# Shaping a nanobody against a DUF3024 protein

The target is a DUF3024 domain-containing protein from the Patescibacteria group: MDNKEQEKVINQIEKFFEVPERVADKIKIIAEKVRGGYVLIETRPRWDGSAGPWTKHPIAKIVFHNPLQEWRVYWMRASGKWWFYGQYKTFNKVLKIIDEDKDGCFWG

The starting nanobody: EVQLVESGGGLVQAGGSLRLSCAASGSIYDYREMGWYRQAPGKQRVVVASIYRRGIIDYSNSVKGRFTISRDNAKNTVYLQMNSLKPEDTAVYYCWLSESQGKDYWGQGTQVTVSS

The predicted pose of the binder on its target:
Amino acid sequence: MDNKEQEKVINQIEKFFEVPERVADKIKIIAEKVRGGYVLIETRPRWDGSAGPWTKHPIAKIVFHNPLQEWRVYWMRASGKWWFYGQYKTFNKVLKIIDEDKDGCFWG
Amino acid sequence: EVQLVESGGGLVQAGGSLRLSCAASGSIYDYREMGWYRQAPGKQRVVVASIYRRGIIDYSNSVKGRFTISRDNAKNTVYLQMNSLKPEDTAVYYCWLSESQGKDYWGQGTQVTVSS
């Protein structure tokens, strides 16, 4: 996937998870490219109010598996390690699964 | 289709407290945002307090430090603890949930009247 397609996917993720204006000063969702996929990152202002970059907390990793033509989703456990969550045929389904978070793995 | 039922409103003296509850007919866990609006006589309905996803809480400036929003996912209930009530808090209070797809659900409202 070339750099233009990666930027398009990042923009798609960040638009999909755009937060309401009333909370935009408290939380923002960004995406970063990794080998084979993307990581969704929750960012928040520093807890002590100090100036500087917002804190980053990875919440989901999305990897495309070429041999099976499927998207694989991982979540971050307390150990700091990625654990397999599920596999899906479409990227849109992946975004919806993460957004809905029926099992409480990604957002809380 | 979720149904929302507010309770806990009533008449209270200035300086008093009330706790509003909003019981949902189904799981509230899946909703992107939830909270409370109020509408004073002759005024527009305005946000009072909200919870976004992972417990990102926002309050209107007029209620900060006096009101506390919370939720109980096991009971499918959203709460608003209202302390240090003032006559200007008099309004109909509405529970609200927002889906990830942008659809909103509203309760029928509960009257809160604060007398001096």

The site includes a largely hydrophobic target loop (Val19, Pro20, Val23, Ile27) with basic Arg22 and Lys26, and an acidic stretch (Asp99 to Asp101) leading toward Trp107. The nanobody meets it mostly through CDR2, helped by CDR1 and CDR3. Numbering runs sequentially along each chain, without an antibody scheme.

All structures and binding outcomes here are computed predictions, not measurements. Each design is compared with the baseline, the best design so far.

## 1. Y52R/R54W

What does Y52R/R54W do in CDR2?

Result: It is predicted to impair binding. Binder Tyr52 originally lies against target Val19, Pro20 and Val23, while Arg54 hydrogen-bonds to target Trp107's backbone. The variant cannot be placed reliably, so its contacts offer no explanation.

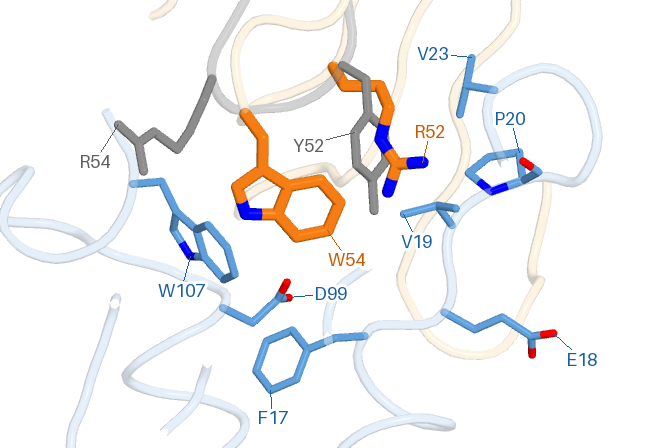
Y52R/R54W near target Val19, Pro20 and Trp107, with old side chains gray, new ones orange and target residues blue. In every panel, a dashed line is a polar contact in that particular model; a bond that most other predictions lack is treated as absent in the text.

## 2. Y52W/I56T

How does Y52W/I56T fare?

Result: It scores below the baseline. Binder Ile56 originally touches target Val23, Lys26, Ile27 and Arg44. Threonine is more polar and tryptophan bulkier than the residues they replace, but the uncertain pose leaves the cause open.

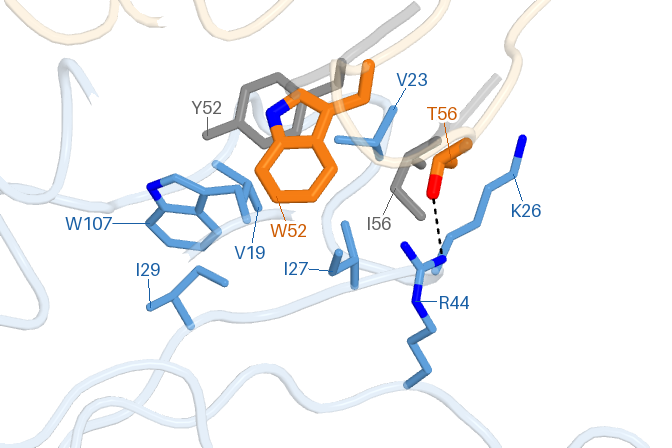
Y52W/I56T near target Val19, Val23 and Ile27.

## 3. D30H

What follows from D30H in CDR1?

Result: It is expected to enhance affinity greatly and becomes the baseline. Binder Asp30 rests against target Lys102, whereas histidine grazes target Asp99, Glu100 and Asp101. Removing a negative charge beside these acids plausibly relieves repulsion. Binder Arg32 also gains a hydrogen bond to target Phe16's backbone.

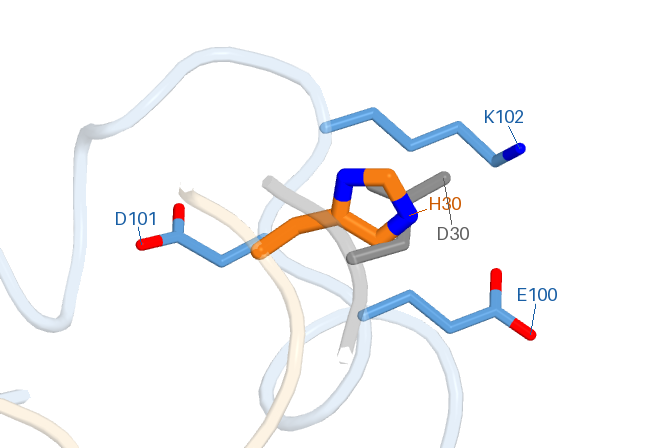
D30H beside target Glu100, Asp101 and Lys102.

## 4. I56V/D58S

What about I56V/D58S in CDR2?

Result: It ranks higher, and both replacements carry forward. Binder Val56 keeps isoleucine's contacts with target Val23, Lys26 and Ile27. Ser58 gives up aspartate's salt bridge to target Lys26 and hydrogen-bonds to target Arg22's backbone. That bond may help, though neither replacement is tested alone.

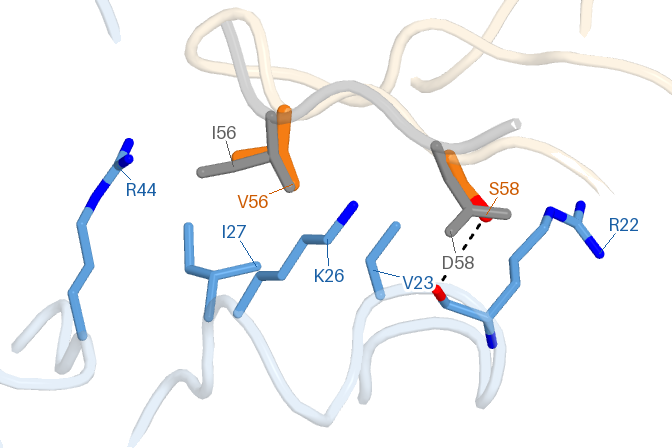
I56V/D58S beside target Arg22, Val23 and Lys26.

## 5. H30W/Y52L

How does H30W/Y52L compare?

Result: It is predicted to diminish binding sharply. Binder Trp30 presses against target Asp101 and Lys102, which histidine only brushes. Leu52 keeps target Val19 and Val23 but loses Pro20, and binder Ser58 loses its backbone bond. Either replacement could be responsible.

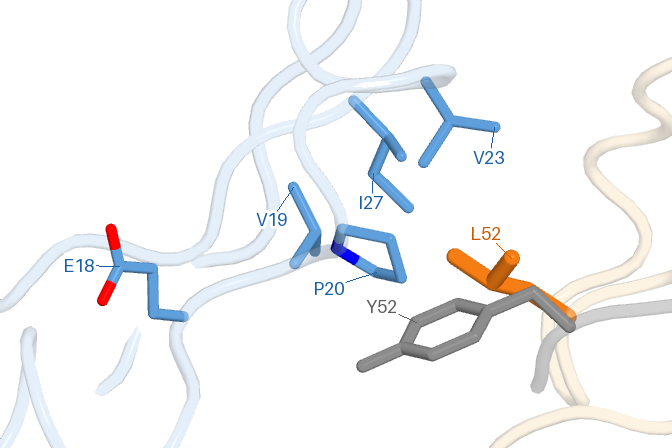
Y52L near target Val19, Pro20 and Val23.

## 6. R53Y/Q101Y

What comes of R53Y/Q101Y, in CDR2 and CDR3?

Result: It scores far below the baseline. Binder Arg53 forms a salt bridge and a backbone hydrogen bond with target Asp99. Tyrosine loses both, keeping contact with target Trp107 and adding Ile27. Binder position 101 hardly meets the target either way, so the lost charge pair is the likelier cause.

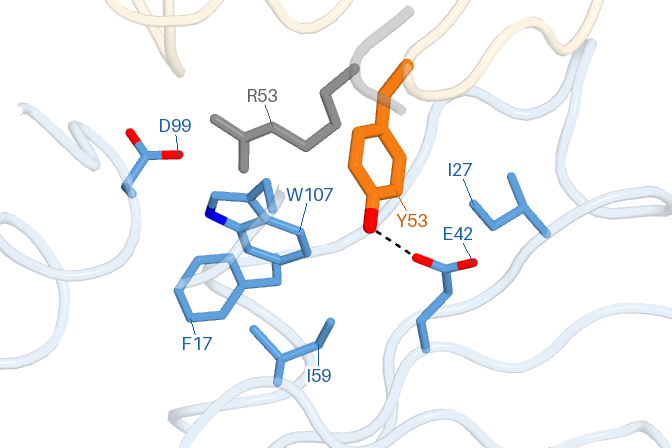
R53Y near target Ile27, Asp99 and Trp107.

## 7. S50K/S100R

What happens with S50K/S100R, in CDR2 and CDR3?

Result: Affinity is expected to be greatly reduced. Binder Ser50 only skims target Arg22, but lysine brings a like charge against it. Arg100 abandons serine's hydrogen bond to target Asp99 for contact with Phe16, and binder Ile57 loses its backbone bond to target Lys26. Repulsion and lost bonds may both contribute.

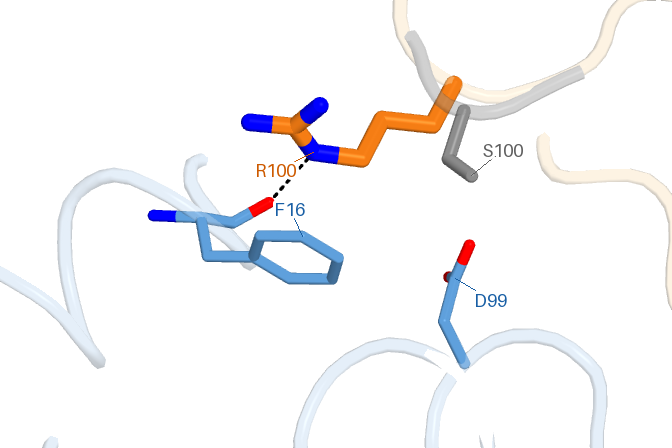
S100R near target Phe16 and Asp99.

## 8. E33Y

How does E33Y in CDR1 fare?

Result: It ranks far lower. Binder Glu33's salt bridge to target Arg22 disappears and the pose shifts. Tyr33 settles against target Val19, Pro20 and Val23, while binder Tyr52 loses Val19 and Pro20. New hydrogen bonds elsewhere apparently cannot compensate.

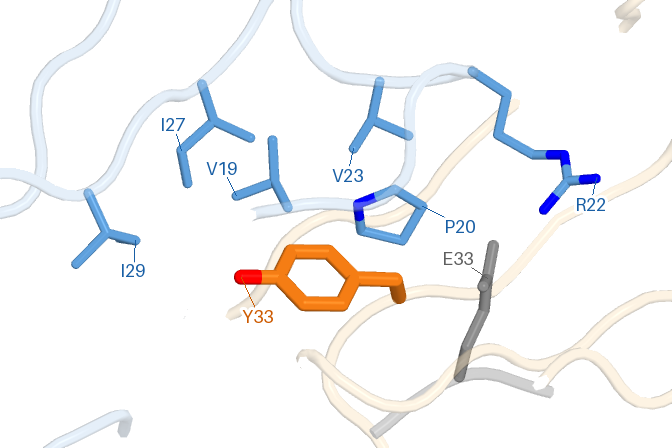
E33Y near target Pro20, Arg22 and Val23.

## 9. Y29N/Y52I

What does Y29N/Y52I bring?

Result: It scores level with the baseline, which stays. Binder Asn29 loses tyrosine's contact with target Gly104. Ile52 keeps target Pro20 and Val23 and trades Val19 for Ile27. Neither tyrosine seems indispensable, although opposing effects could cancel.

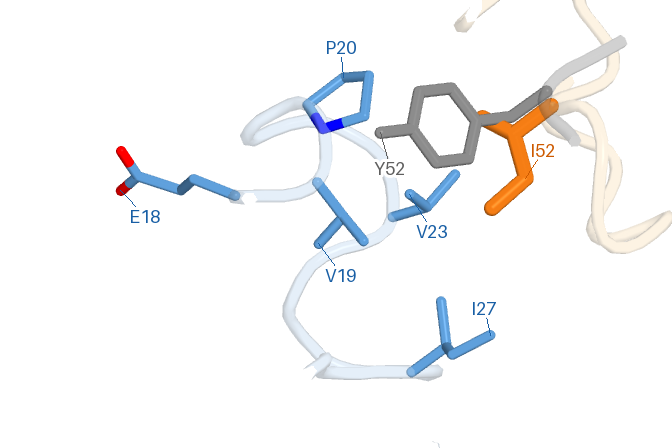
Y52I near target Pro20, Val23 and Ile27.

## 10. S100T

What about S100T in CDR3?

Result: Predicted binding is essentially unchanged, and serine stays. Binder Thr100 lacks serine's hydrogen bond to target Asp99 but lies against both Asp99 and Glu100. The added contact may offset the lost bond.

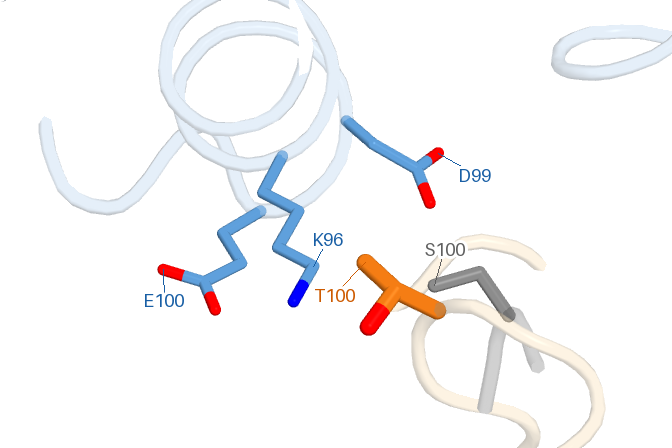
S100T beside target Asp99 and Glu100.

## 11. Y52G/I57L

How does Y52G/I57L compare?

Result: It is predicted to impair binding severely. Binder Leu57 keeps isoleucine's bond to target Lys26, which uses the binder's backbone. Gly52 has no side chain to cover target Val19, Pro20 and Val23, probably the larger loss.

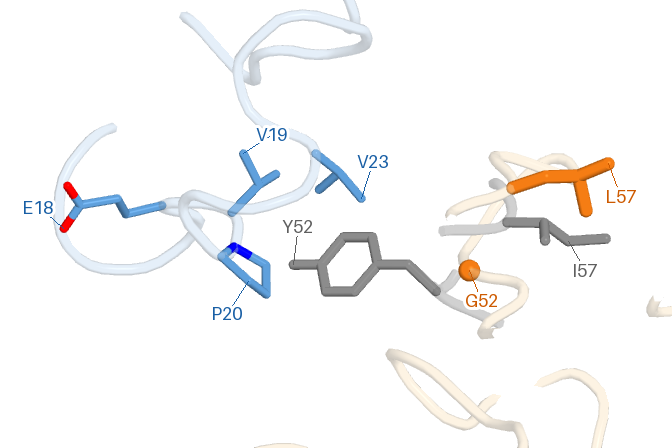
Y52G/I57L with target Val19, Pro20 and Val23.

## 12. R32H/R54K

What follows from R32H/R54K?

Result: The design ranks lower. Binder His32 hydrogen-bonds to target Asp99, which Arg32 only grazes. Lys54 keeps the salt bridge that baseline Arg54 makes with target Glu42 and avoids its close approach to target Arg44, but loses the bond to target Trp107's backbone. That loss may outweigh the gains.

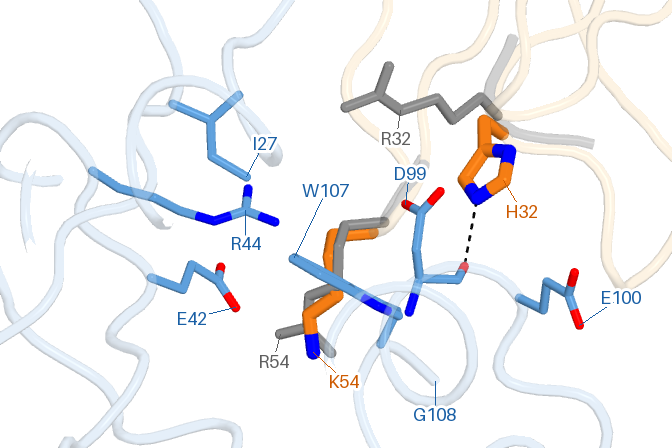
R32H/R54K near target Glu42, Asp99 and Trp107.

## 13. E33L

What does E33L do?

Result: It is expected to reduce affinity greatly. Binder Leu33 touches target Pro20 and Arg22 but cannot form glutamate's salt bridge. Tyrosine also loses that bridge and ranks far lower, which suggests that the charge itself matters.

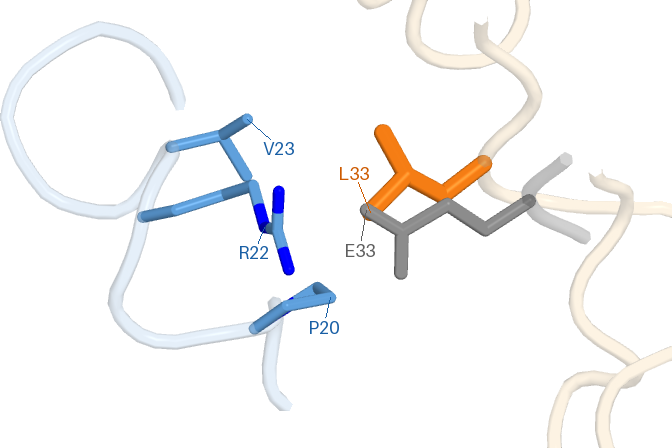
E33L beside target Pro20 and Arg22.

## 14. R32W/V56F

What comes of R32W/V56F?

Result: It scores far below the baseline. Binder Trp32 gains contact with target Phe17 and Trp107 and a bond to Glu18's backbone. Phe56 trades target Val23 for Arg44. Binder Arg54 and Ser58 lose hydrogen bonds to target Arg44 and Arg22 respectively, so the added bulk may unsettle CDR2.

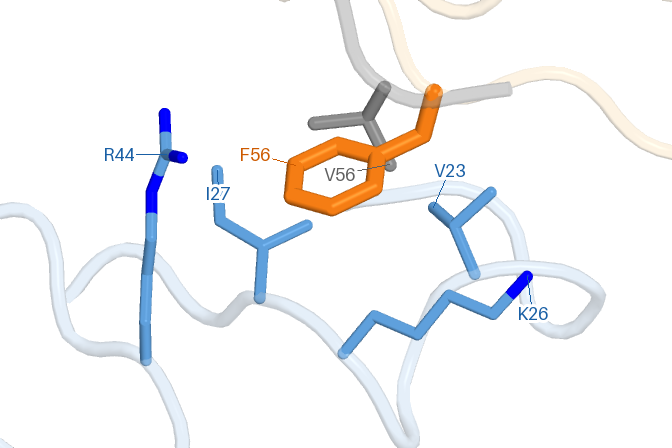
V56F near target Val23, Ile27 and Arg44.

## 15. R53L/S58R

How does R53L/S58R fare?

Result: Predicted binding is greatly diminished. No dependable pose emerges. On chemistry alone, binder Leu53 cannot keep arginine's salt bridge to target Asp99, and Arg58 puts positive charge where serine meets target Arg22.

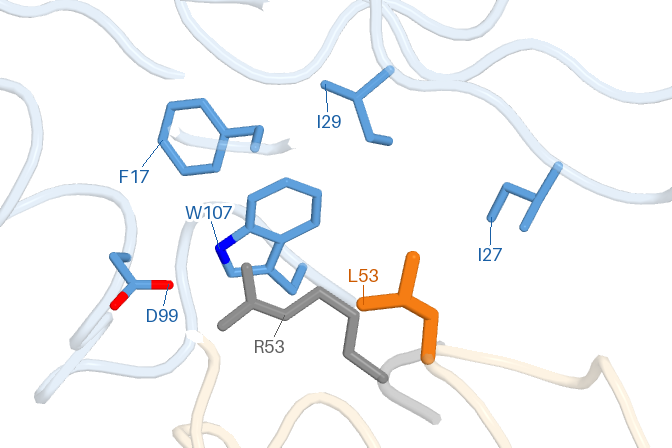
R53L near target Asp99 and Trp107.

## 16. S50P/Y52R

What happens with S50P/Y52R?

Result: It ranks far lower, and its placement is too uncertain to read contacts. Proline might distort the binder strand near target Arg22, while arginine replaces the ring covering target Val19, Pro20 and Val23 with a charge.

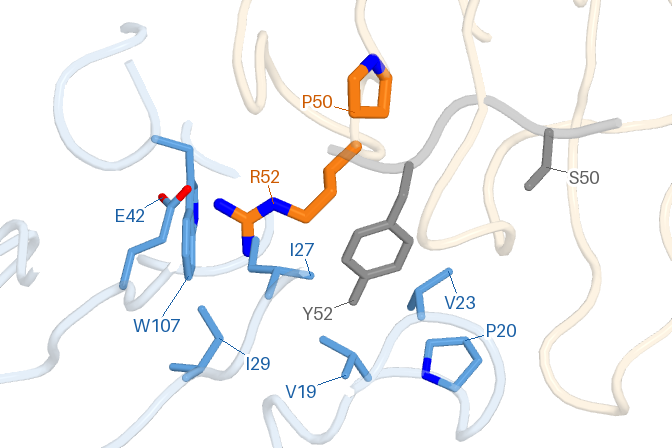
S50P/Y52R near target Val19, Pro20 and Val23.

## 17. R32K/E99P

What about R32K/E99P, in CDR1 and CDR3?

Result: It is predicted to improve binding and becomes the baseline. Binder Lys32, like arginine, only brushes target Asp99, and binder position 99 makes no lasting contact before or after. Binder His30, however, gains hydrogen bonds to the backbone of target Asp101 and Lys102. The effect seems indirect, perhaps through loop shape or the removal of another acid, and neither replacement can be credited alone.

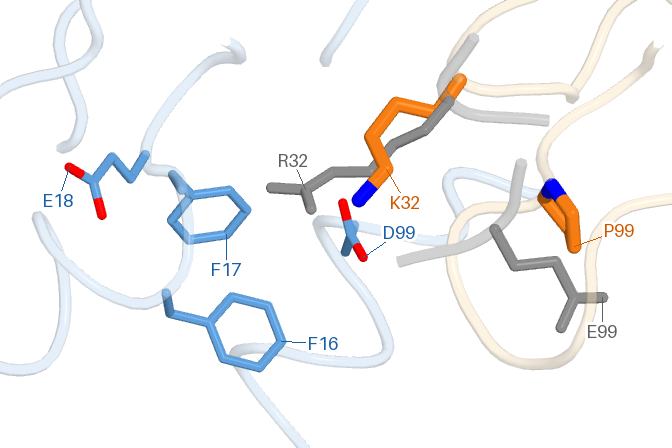
R32K/E99P near target Phe16 and Asp99.

## What the target wants

The best design overall carries D30H/R32K/I56V/D58S/E99P. It ranks far higher than the start and has a confidently predicted interface.

Its sequence: EVQLVESGGGLVQAGGSLRLSCAASGSIYHYKEMGWYRQAPGKQRVVVASIYRRGVISYSNSVKGRFTISRDNAKNTVYLQMNSLKPEDTAVYYCWLSPSQGKDYWGQGTQVTVSS

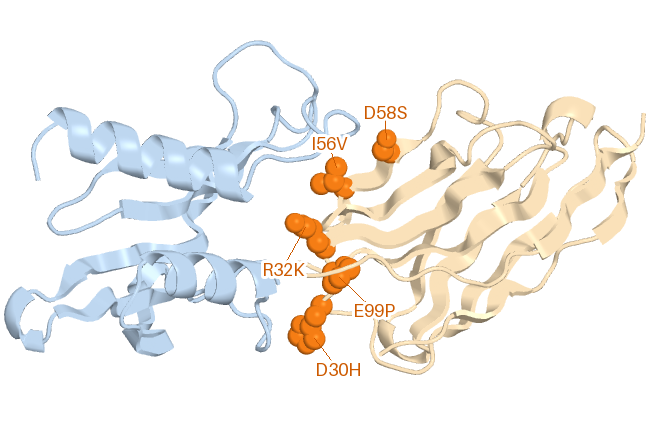
The final complex, target pale blue and binder pale orange, with side chains that differ from the start as orange spheres.

The predictions favor matched charges: binder Glu33 against target Arg22, Arg53 against target Asp99, and Arg54 reaching target Glu42 and Trp107's backbone. Beside the target's acidic stretch, they strongly prefer histidine to aspartate at binder position 30. The evidence is cleanest for positions 30 and 33, where replacements are tested alone.

Over the target's hydrophobic loop, they favor tyrosine, or possibly isoleucine, at binder position 52, and compact Val56 paired with Ser58. Serine or threonine suits binder position 100, and Lys32 with Pro99 appears to support the interface indirectly.

They disfavor removing the salt bridges at binder positions 33 and 53 and, less certainly, adding positive charge near target Arg22, putting glycine or arginine at binder position 52, or placing large aromatics at binder positions 30, 32 and 56.